# Nanobody substitutions against 3-hydroxylacyl-ACP dehydratase

The surface that the nanobody covered on 3-hydroxylacyl-ACP dehydratase from Pseudomonadota was largely nonpolar, rich in leucine and proline, with loop backbone available for hydrogen bonds. At the start, CDR1 lay against the target's C-terminal stretch, CDR2 against a loop and helix, and CDR3 mainly along a loop near the N-terminus. All structures and binding effects described here were computed, not measured.

Target sequence: MTPCPWPIDDLLPHGRPMILIDAVDGYTADGLQASVTVRAGDPFIDRDRGAPAHLAIEWMAQACGAFVGVEARRAGAPVRLGLLLGTRNFAARQPWFPVGTRVGIRVALVYRDGEMGVFDCAVTVAKGSAAGDTVAEAQLTVYQPQDARSLLENDT

Starting nanobody: EVQLVESGGGLVQPGGSLTLSCAASGFSVSLFSMAWYRQAPGKKRELVAGILVIGITSYMDSVKGRFTISRDNAKNSVYLQMNSLRAEDTAVYYCATDAGDDDDKSPGDEMRLWGQGTLVTVSS

Computed backbone of the complex, before any changes:
Amino acid sequence: MTPCPWPIDDLLPHGRPMILIDAVDGYTADGLQASVTVRAGDPFIDRDRGAPAHLAIEWMAQACGAFVGVEARRAGAPVRLGLLLGTRNFAARQPWFPVGTRVGIRVALVYRDGEMGVFDCAVTVAKGSAAGDTVAEAQLTVYQPQDARSLLENDT
Amino acid sequence: EVQLVESGGGLVQPGGSLTLSCAASGFSVSLFSMAWYRQAPGKKRELVAGILVIGITSYMDSVKGRFTISRDNAKNSVYLQMNSLRAEDTAVYYCATDAGDDDDKSPGDEMRLWGQGTLVTVSS
């Protein structure tokens, strides 16, 4: 696992309030590990109950985007727009991640065909009695066109 | 042309309601996170509500229970229903998203694409 030298802002095309990942902790040739702390006051977080389980899909999607962003930075290329095309087999072991929870997001590239990649994704609890336990998982399909205009002209 | 056009602003009495609309062209609202921001005179622009691609919504604390963000994919539009309006809701309201070229990303805290804004005034 190689330590990531870039802040998450340099790896994703999103504007700041929509970046939900705190940091990339490390990467390999085919995967990435990121982290999030669930904070009251952050967008999409319920101050009493925390993060809804389905928010993990967005965490996973942004970790997949960050992996492609690391590839771009290593190649000296710009970070490009990406699209979550689909989610398969999403499962979560709890309906909410309480405020204060620190989670790890791990994504692993399973298959790549040109502009499309398929990732196995998991969320783990980083601290507490459940540390290391997988609490959510899914397989995500991500599309990153060479020309961003295909994303901008969709449904024209 | 890639653009967002807001409408529905106006003058309303306290306790009243307004619906803001944001019509998108040149991209699909179903593929990007969408947000409403507001900026009152002399204040920083602030996030009012957001909706993720996966449909999860978010609201600033002062508007929870009063405002509702929604997305209509068939009309390629995003809405902000504002109920129980208060004087402190007076602001220019903007629709925003991250649809845009990688070359246009600003460092830090800005979404890539913004509408021109629609003024909401809540006054007796």
């Amino acid at each position: 696992m190689t330590p990531c030298p870039w802040p998450i802002d340099d790896l994703l095309p999103h504007g700041r309030p929509m970046i939900l990942i705190d940091a990339v902790d490390g990467y390999t040739a085919d995967g990435l590990q990121a982290s999030v702390t669930v904070r009251a006051g952050d967008p999409f977080i319920d101050r009493d109950r925390g993060a809804p389980a389905h928010l993990a899909i967005e965490w996973m999607a942004q970790a997949c985007g960050a992996f492609v962003g690391v590839e771009a930075r290593r190649a000296g290329a710009p970070v490009r727009l990406g699209l979550l095309l689909g989610t398969r087999n999403f499962a979560a072991r709890q309906p909410w991640f309480p405020v204060g929870t620190r989670v790890g997001i791990r994504v692993a590239l399973v298959y790549r065909d040109g502009e499309m990649g398929v990732f196995d994704c998991a969320v783990t609890v980083a601290k507490g009695s459940a540390a290391g336990d997988t609490v959510a998982e899914a397989q995500l399909t991500v599309y990153q066109p060479q020309d961003a205009r295909s994303l901008l002209e969709n449904d024209t | 042309e890639v653009q967002l056009v807001e409408s529905g602003g106006g003058l309303v009495q306290p306790g009243g309601s307004l619906t803001l609309s944001c019509a998108a062209s040149g991209f699909s609202v179903s593929l990007f996170s969408m947000a409403w921001y507001r900026q009152a005179p002399g204040k920083k622009r602030e996030l009012v509500a957001g909706i993720l691609v996966i449909g999860i919504t978010s609201y600033m604390d002062s508007v929870k229970g009063r405002f509702t963000i929604s997305r209509d994919n068939a009309k390629n539009s995003v809405y902000l229903q504002m109920n129980s309006l208060r004087a402190e809701d007076t602001a220019v309201y903007y629709c925003a998203t991250d649809a845009g070229d990688d070359d246009d990303k600003s460092p830090g805290d800005e979404m890539r694409l913004w509408g021109q804004g629609t003024l909401v005034t809540v006054s007796s």

Numbering runs sequentially along each chain rather than following an antibody scheme. Residues belong to the binder unless identified as the target's.

## Trial 1: M34V and R112F

M34V in CDR1 with R112F in CDR3 weakened predicted binding, and neither was kept. Met34 had grazed target Met18, while Val34 made no lasting contact. Phe112 packed against target Gly15 and Met18 but lacked the arginine's hydrogen bond to the target Pro13 backbone. Phe27 and Asp98 also lost hydrogen bonds, which the new packing may not have repaid.

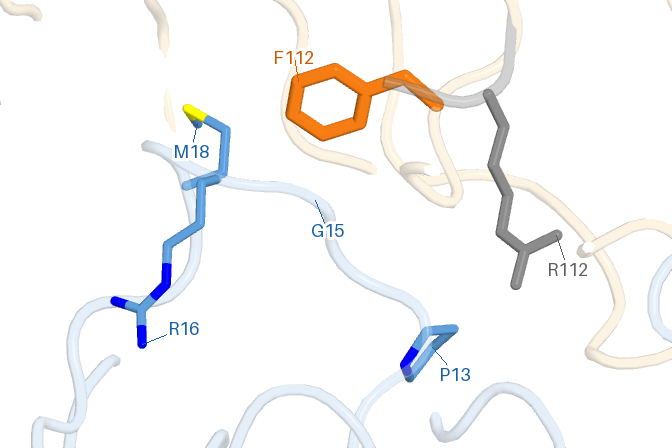
R112F beside target Pro13, Gly15, Arg16 and Met18, with the old side chain gray, the new one orange and target residues blue. Dashes in these pictures mark polar contacts in a single prediction; only those that persist from model to model count as bonds in the text.

## Trial 2: A99N

Predicted affinity was lower with A99N in CDR3, so the starting design stood. Ala99 had only brushed target Leu152, whereas Asn99 rested against it. Placing an amide against leucine may cost hydration without supplying a hydrogen bond in return.

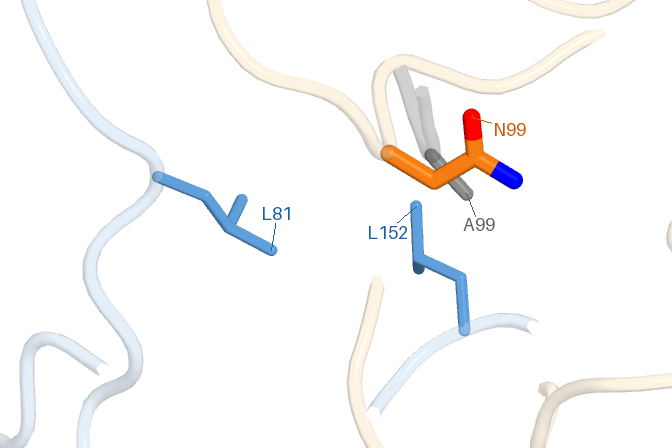
A99N with target Leu81 and Leu152.

## Trial 3: F27P and D102S

F27P in CDR1 and D102S in CDR3 left predicted binding about the same and were not adopted. Pro27 contacted target Leu151 as well as Leu152, but backbone hydrogen bonds from positions 26 and 27 disappeared. Position 102 moved from packing against target Arg80 to packing and hydrogen bonding with target Val79. The losses and gains may have balanced.

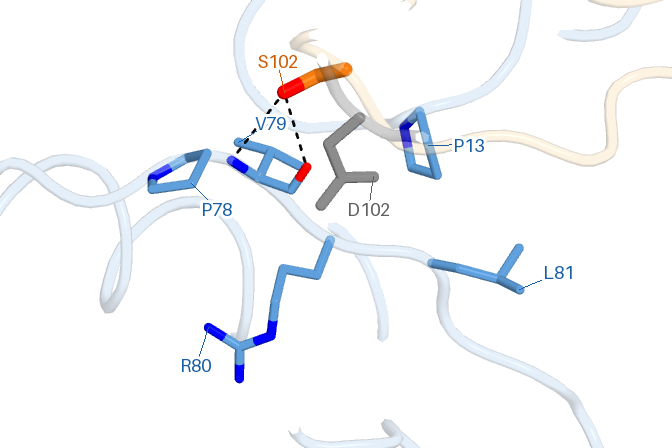
D102S near target Pro78, Val79, Arg80 and Leu81.

## Trial 4: G26R

G26R in CDR1 gave a better predicted binder, which became the working design. Gly26 had formed a backbone hydrogen bond with target Glu153, while Arg26 only skimmed target Leu152, Glu153 and Asn154. Asp101 also came near the like charge of target Asp147. These contacts did not explain the gain.

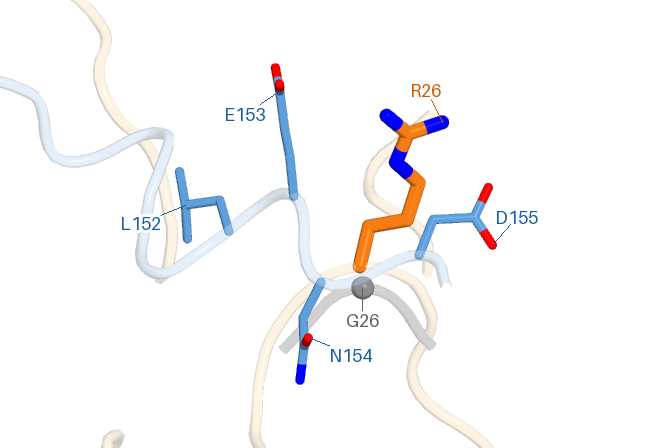
G26R alongside target Leu152, Glu153, Asn154 and Asp155.

## Trial 5: I54V and M111F

The pairing of I54V in CDR2 and M111F in CDR3 was predicted to destabilize the complex and was dropped. Position 54 still met target Ile57, and position 111 still met target Met18. Ile56 and Glu110 even gained contacts, leaving the cause unclear. The smaller valine or the more rigid phenylalanine may have fitted less closely.

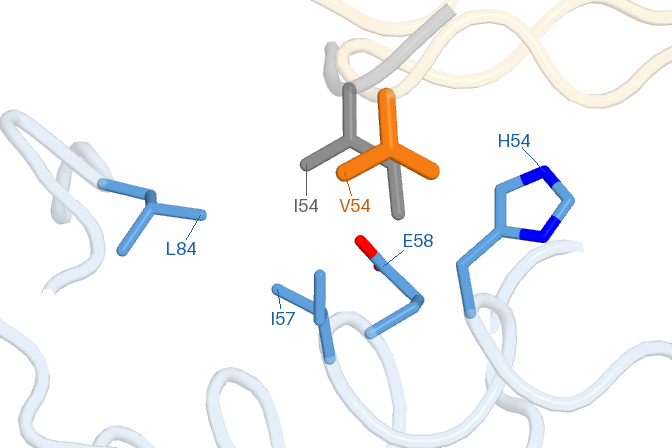
I54V with target His54, Ile57, Glu58 and Leu84.

## Trial 6: G100N

With G100N in CDR3, predicted affinity was essentially unchanged, and the working design stood. Gly100 had lightly touched target Leu81, and Asn100 added only a glancing contact with target Leu152. Asp101 moved away from target Asp147 without evident benefit.

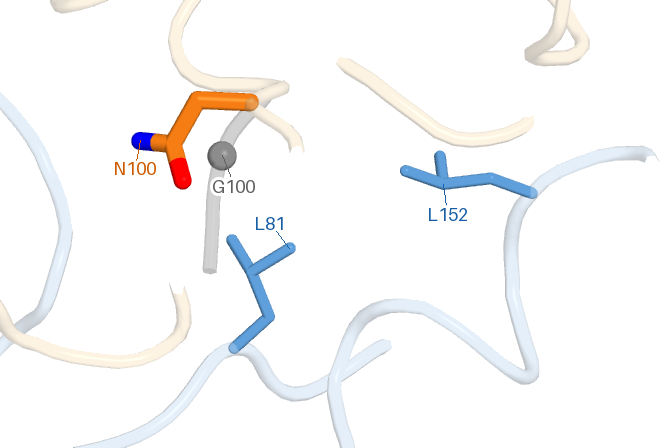
G100N near target Leu81 and Leu152.

## Trial 7: S58T, G100N and K105W

S58T in CDR2, combined with G100N and K105W in CDR3, strengthened predicted binding, and all three were carried forward. Thr58 preserved serine's packing against target Pro43 and Phe44 and its hydrogen bond to the latter's backbone. Asn100 remained peripheral.

Lys105, hydrogen bonded to target backbone at the start, had no persistent contact in the working design. Trp105 settled against target Pro13, as did Arg112. Aromatic rings pair well with proline, making tryptophan a plausible contributor, although it was never tested alone.

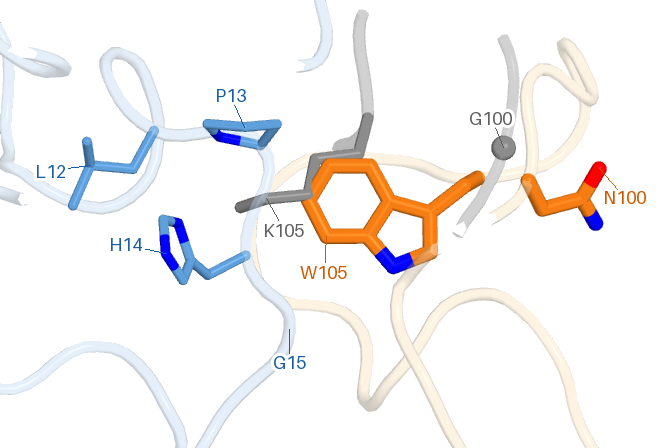
K105W and G100N with target Leu12, Pro13, His14 and Gly15, the old binder laid onto the new pose.

## Trial 8: L52F and I54V

L52F and I54V in CDR2 made a far poorer predicted binder and were discarded. Leu52 had lain against target Phe44 and Glu58, and Ile54 against target Ile57. The variant could not be placed reliably on the target, so its contacts were unknown. Crowding by the phenylalanine ring was only a possibility.

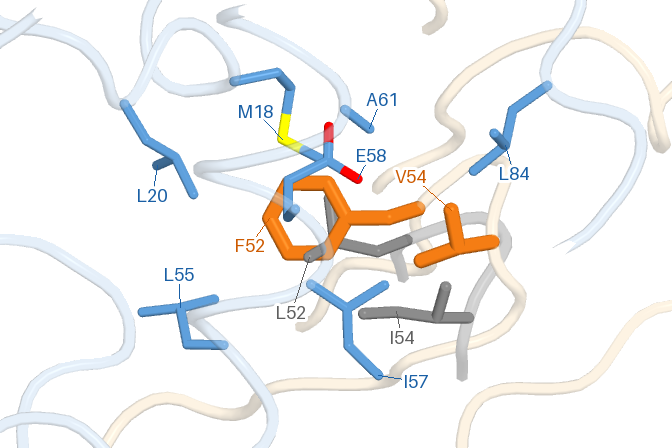
L52F and I54V among target Met18, Leu20, Leu55, Ile57 and Glu58.

## Trial 9: D101T

D101T in CDR3 was expected neither to help nor to hurt, and was left out. Asp101 had brushed target Ala148 and Arg149. Thr101 hydrogen bonded through its backbone to target Arg149 and met target Leu152, but Arg112 stopped packing against target Pro13, perhaps offsetting those gains.

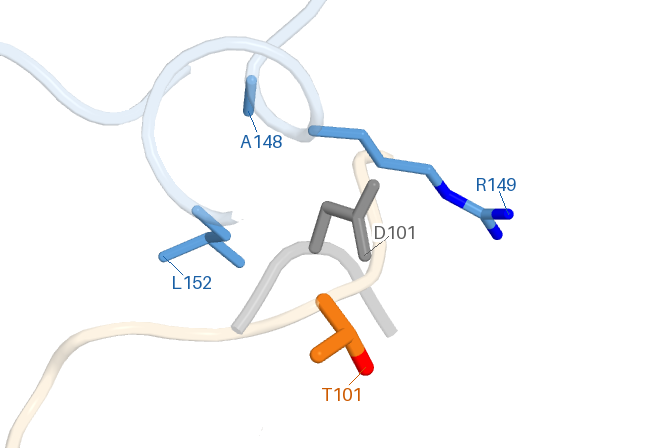
D101T beside target Ala148, Arg149 and Leu152.

## Trial 10: A99W

Predicted affinity was higher with A99W in CDR3, which joined the working design. Ala99 had no stable contact at this stage, whereas Trp99 lay against target Leu152. Arg26 gained packing there and a hydrogen bond to the target Glu153 backbone, although Phe27, Leu47 and Arg112 lost some packing. Asparagine had reached the same leucine with the opposite outcome, suggesting that a broad nonpolar face mattered more than contact alone.

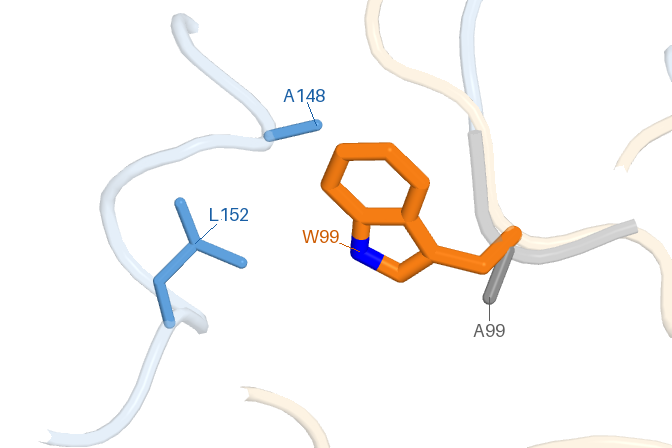
A99W with target Ala148 and Leu152.

## Trial 11: R26S and S28G

R26S and S28G in CDR1 made little difference to predicted binding and were not retained. Ser26 stayed against target Leu152 but gave up arginine's contact with target Asp155 and hydrogen bonds with target Glu153. Gly28 lost a faint touch on that glutamate. These polar contacts apparently contributed little here.

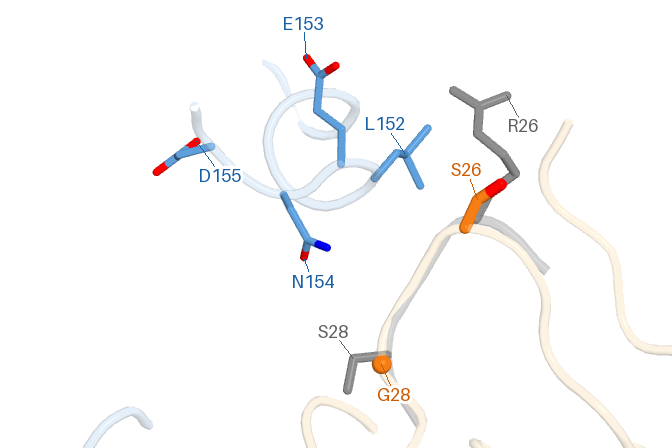
R26S and S28G along target Leu152, Glu153, Asn154 and Asp155.

## Trial 12: F32W, T58Y and D101Y

F32W, T58Y and D101Y, one in each CDR, made predicted binding much weaker and were rejected. Trp32 kept phenylalanine's contacts with target Leu81 and Leu83. Tyr58 stayed against target Pro43 and Phe44 but lost the hydrogen bond, and position 101 traded packing against target Arg149 for a slight touch on target Ala148. Arg26, Leu31 and Pro107 also lost packing, so the combined bulk may have disturbed the fit.

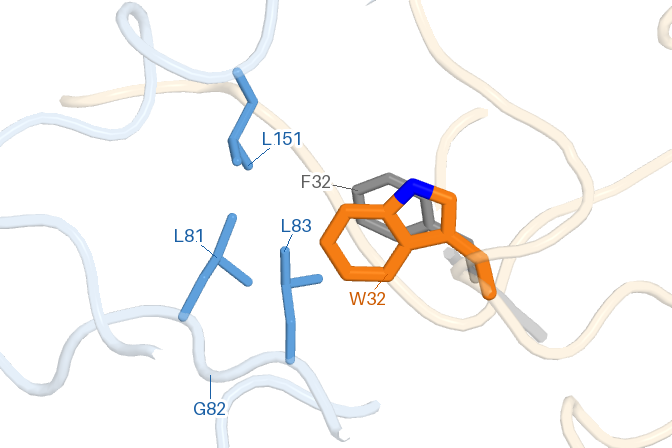
F32W with target Leu81, Gly82, Leu83 and Leu151.

## Trial 13: I54Y and T58D

Together, I54Y and T58D in CDR2 were expected to hurt binding and were set aside. Tyr54 reached target Leu84 in addition to Ile57, and Asp58 kept threonine's contacts. CDR3 both gained and lost contacts, while Ile56 came off target Phe44. A charge beside that nonpolar ring, or extra bulk at position 54, could have been responsible.

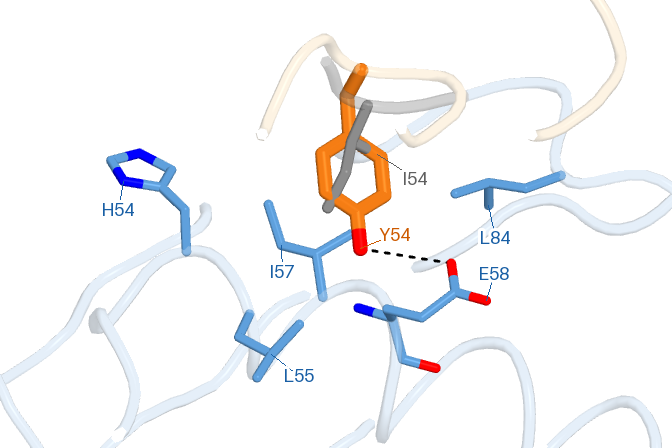
I54Y among target His54, Leu55, Ile57, Glu58 and Leu84.

## Trial 14: L31R and F32Y

L31R and F32Y in CDR1 were predicted to stabilize the complex and entered the working design. Leu31 had rested against target Leu83; Arg31 instead hydrogen bonded to the target Leu84 backbone. Tyr32 preserved the aromatic packing against target Leu81 and Leu83. Among other shifts, Ser28 gained a hydrogen bond to target Glu153, and Ser33 met target Met18. Arginine's long reach to the backbone may have helped, but neither substitution was isolated.

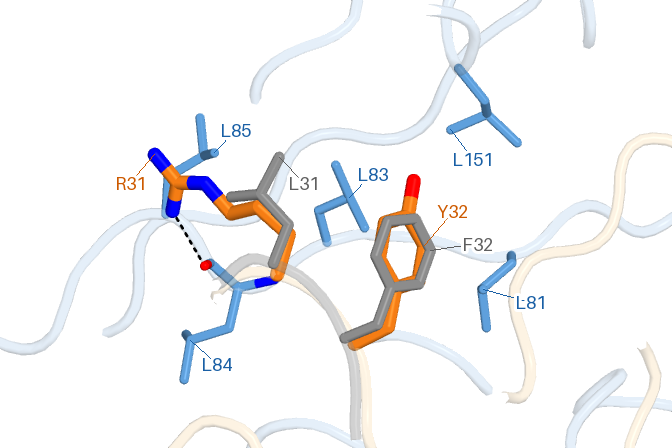
L31R and F32Y beside target Leu81, Leu83, Leu84, Leu85 and Leu151.

## Trial 15: D98S

D98S in CDR3 sharply lowered predicted affinity, so aspartate stayed. Asp98 had packed against target His14 and hydrogen bonded to the target Gly15 backbone. Ser98 merely grazed target His14 and Leu81, and CDR1 lost contacts too. Serine was probably too short to replace the carboxylate as an anchor on this loop.

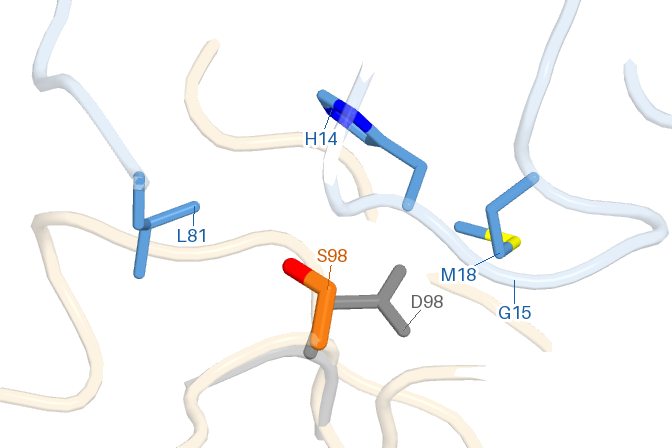
D98S with target His14, Gly15, Met18 and Leu81.

## Trial 16: T57S and D98S

Combining T57S in CDR2 with D98S produced a much poorer predicted binder, which was not kept. Position 57 only skimmed target Phe44 with either side chain. Ser98 again lacked the bond to target Gly15, and Ser28, Arg31 and Gly108 lost hydrogen bonds. Given the previous trial, D98S was the likely cause.

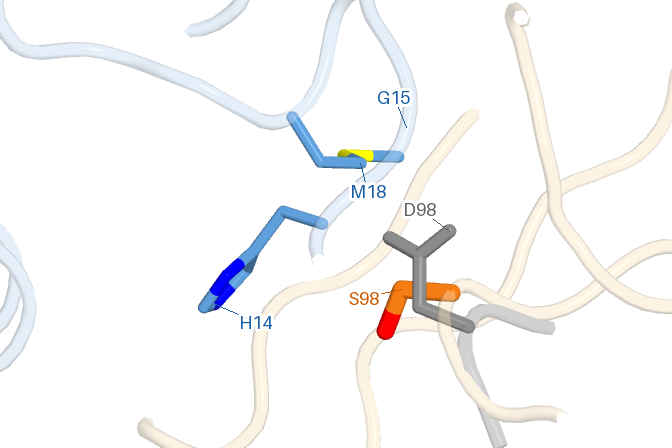
D98S near target His14, Gly15 and Met18.

## Trial 17: L52F, T58L and D109Y

L52F and T58L in CDR2, with D109Y in CDR3, were predicted to destabilize the complex greatly and were dropped. Phe52 left target Phe44 for target Met18 and Leu20 while staying against target Glu58. Leu58 exchanged target Pro43 for Leu55 and lost the hydrogen bond to target Phe44. Position 109 remained marginal. The binder shifted, and CDR1 lost its hydrogen bonds with target Glu153, suggesting that the bulkier CDR2 did not fit the earlier pose.

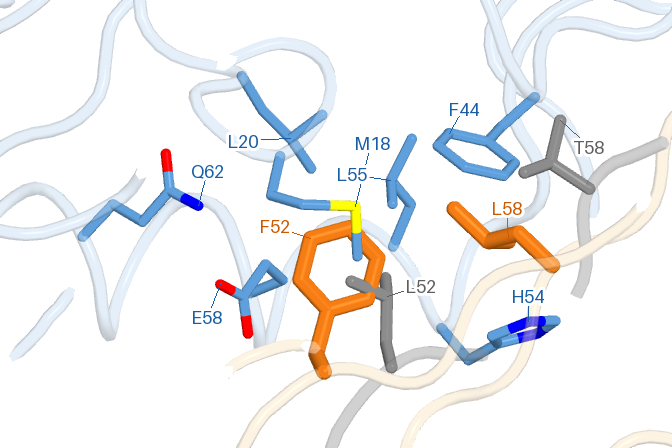
L52F and T58L among target Met18, Leu20, Phe44, Leu55 and Glu58.

## The final design

The best design came from trial 14 and carried G26R, L31R, F32Y, S58T, A99W, G100N and K105W. Its predicted binding was far stronger than the starting nanobody's, and its interface was modelled with confidence.

Final sequence: EVQLVESGGGLVQPGGSLTLSCAASRFSVSRYSMAWYRQAPGKKRELVAGILVIGITTYMDSVKGRFTISRDNAKNSVYLQMNSLRAEDTAVYYCATDWNDDDDWSPGDEMRLWGQGTLVTVSS

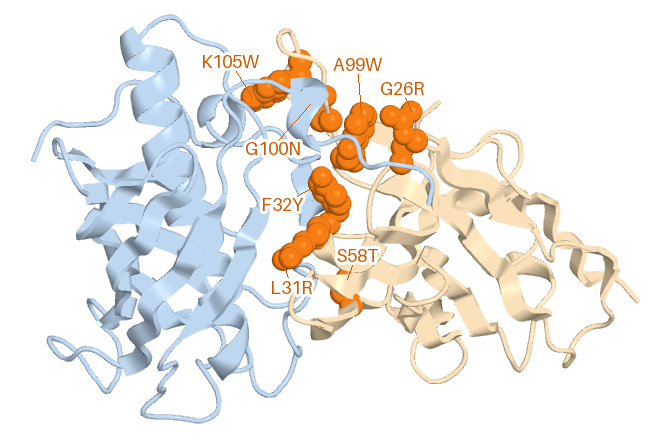
The final complex, with the target pale blue, the binder pale orange and side chains that differ from the start as orange spheres.

## What the predictions favored

In CDR3, the clearest preferences were for aspartate at 98, bonded to the target Gly15 backbone, and a large aromatic at 99 against target Leu152. Tryptophan at 105, over target Pro13 and its neighbors, was favored as part of a combination.

In CDR2, the predictions favored aliphatic Leu52, Ile54 and Ile56 across the patch around target Phe44 and Ile57, with a small hydroxyl side chain at 58 bonding to target backbone. In CDR1, they favored Arg31 reaching the target Leu84 backbone together with Tyr32 against target Leu81 and Leu83. Arginine improved on glycine at 26, although serine did about as well alongside S28G.

The predictions argued against shortening Asp98 to serine or placing asparagine at 99. Phenylalanine at 52 or 112, resizing Ile54, and larger or charged residues at 58 also accompanied weaker predicted binding, though only in combinations that left individual effects unresolved.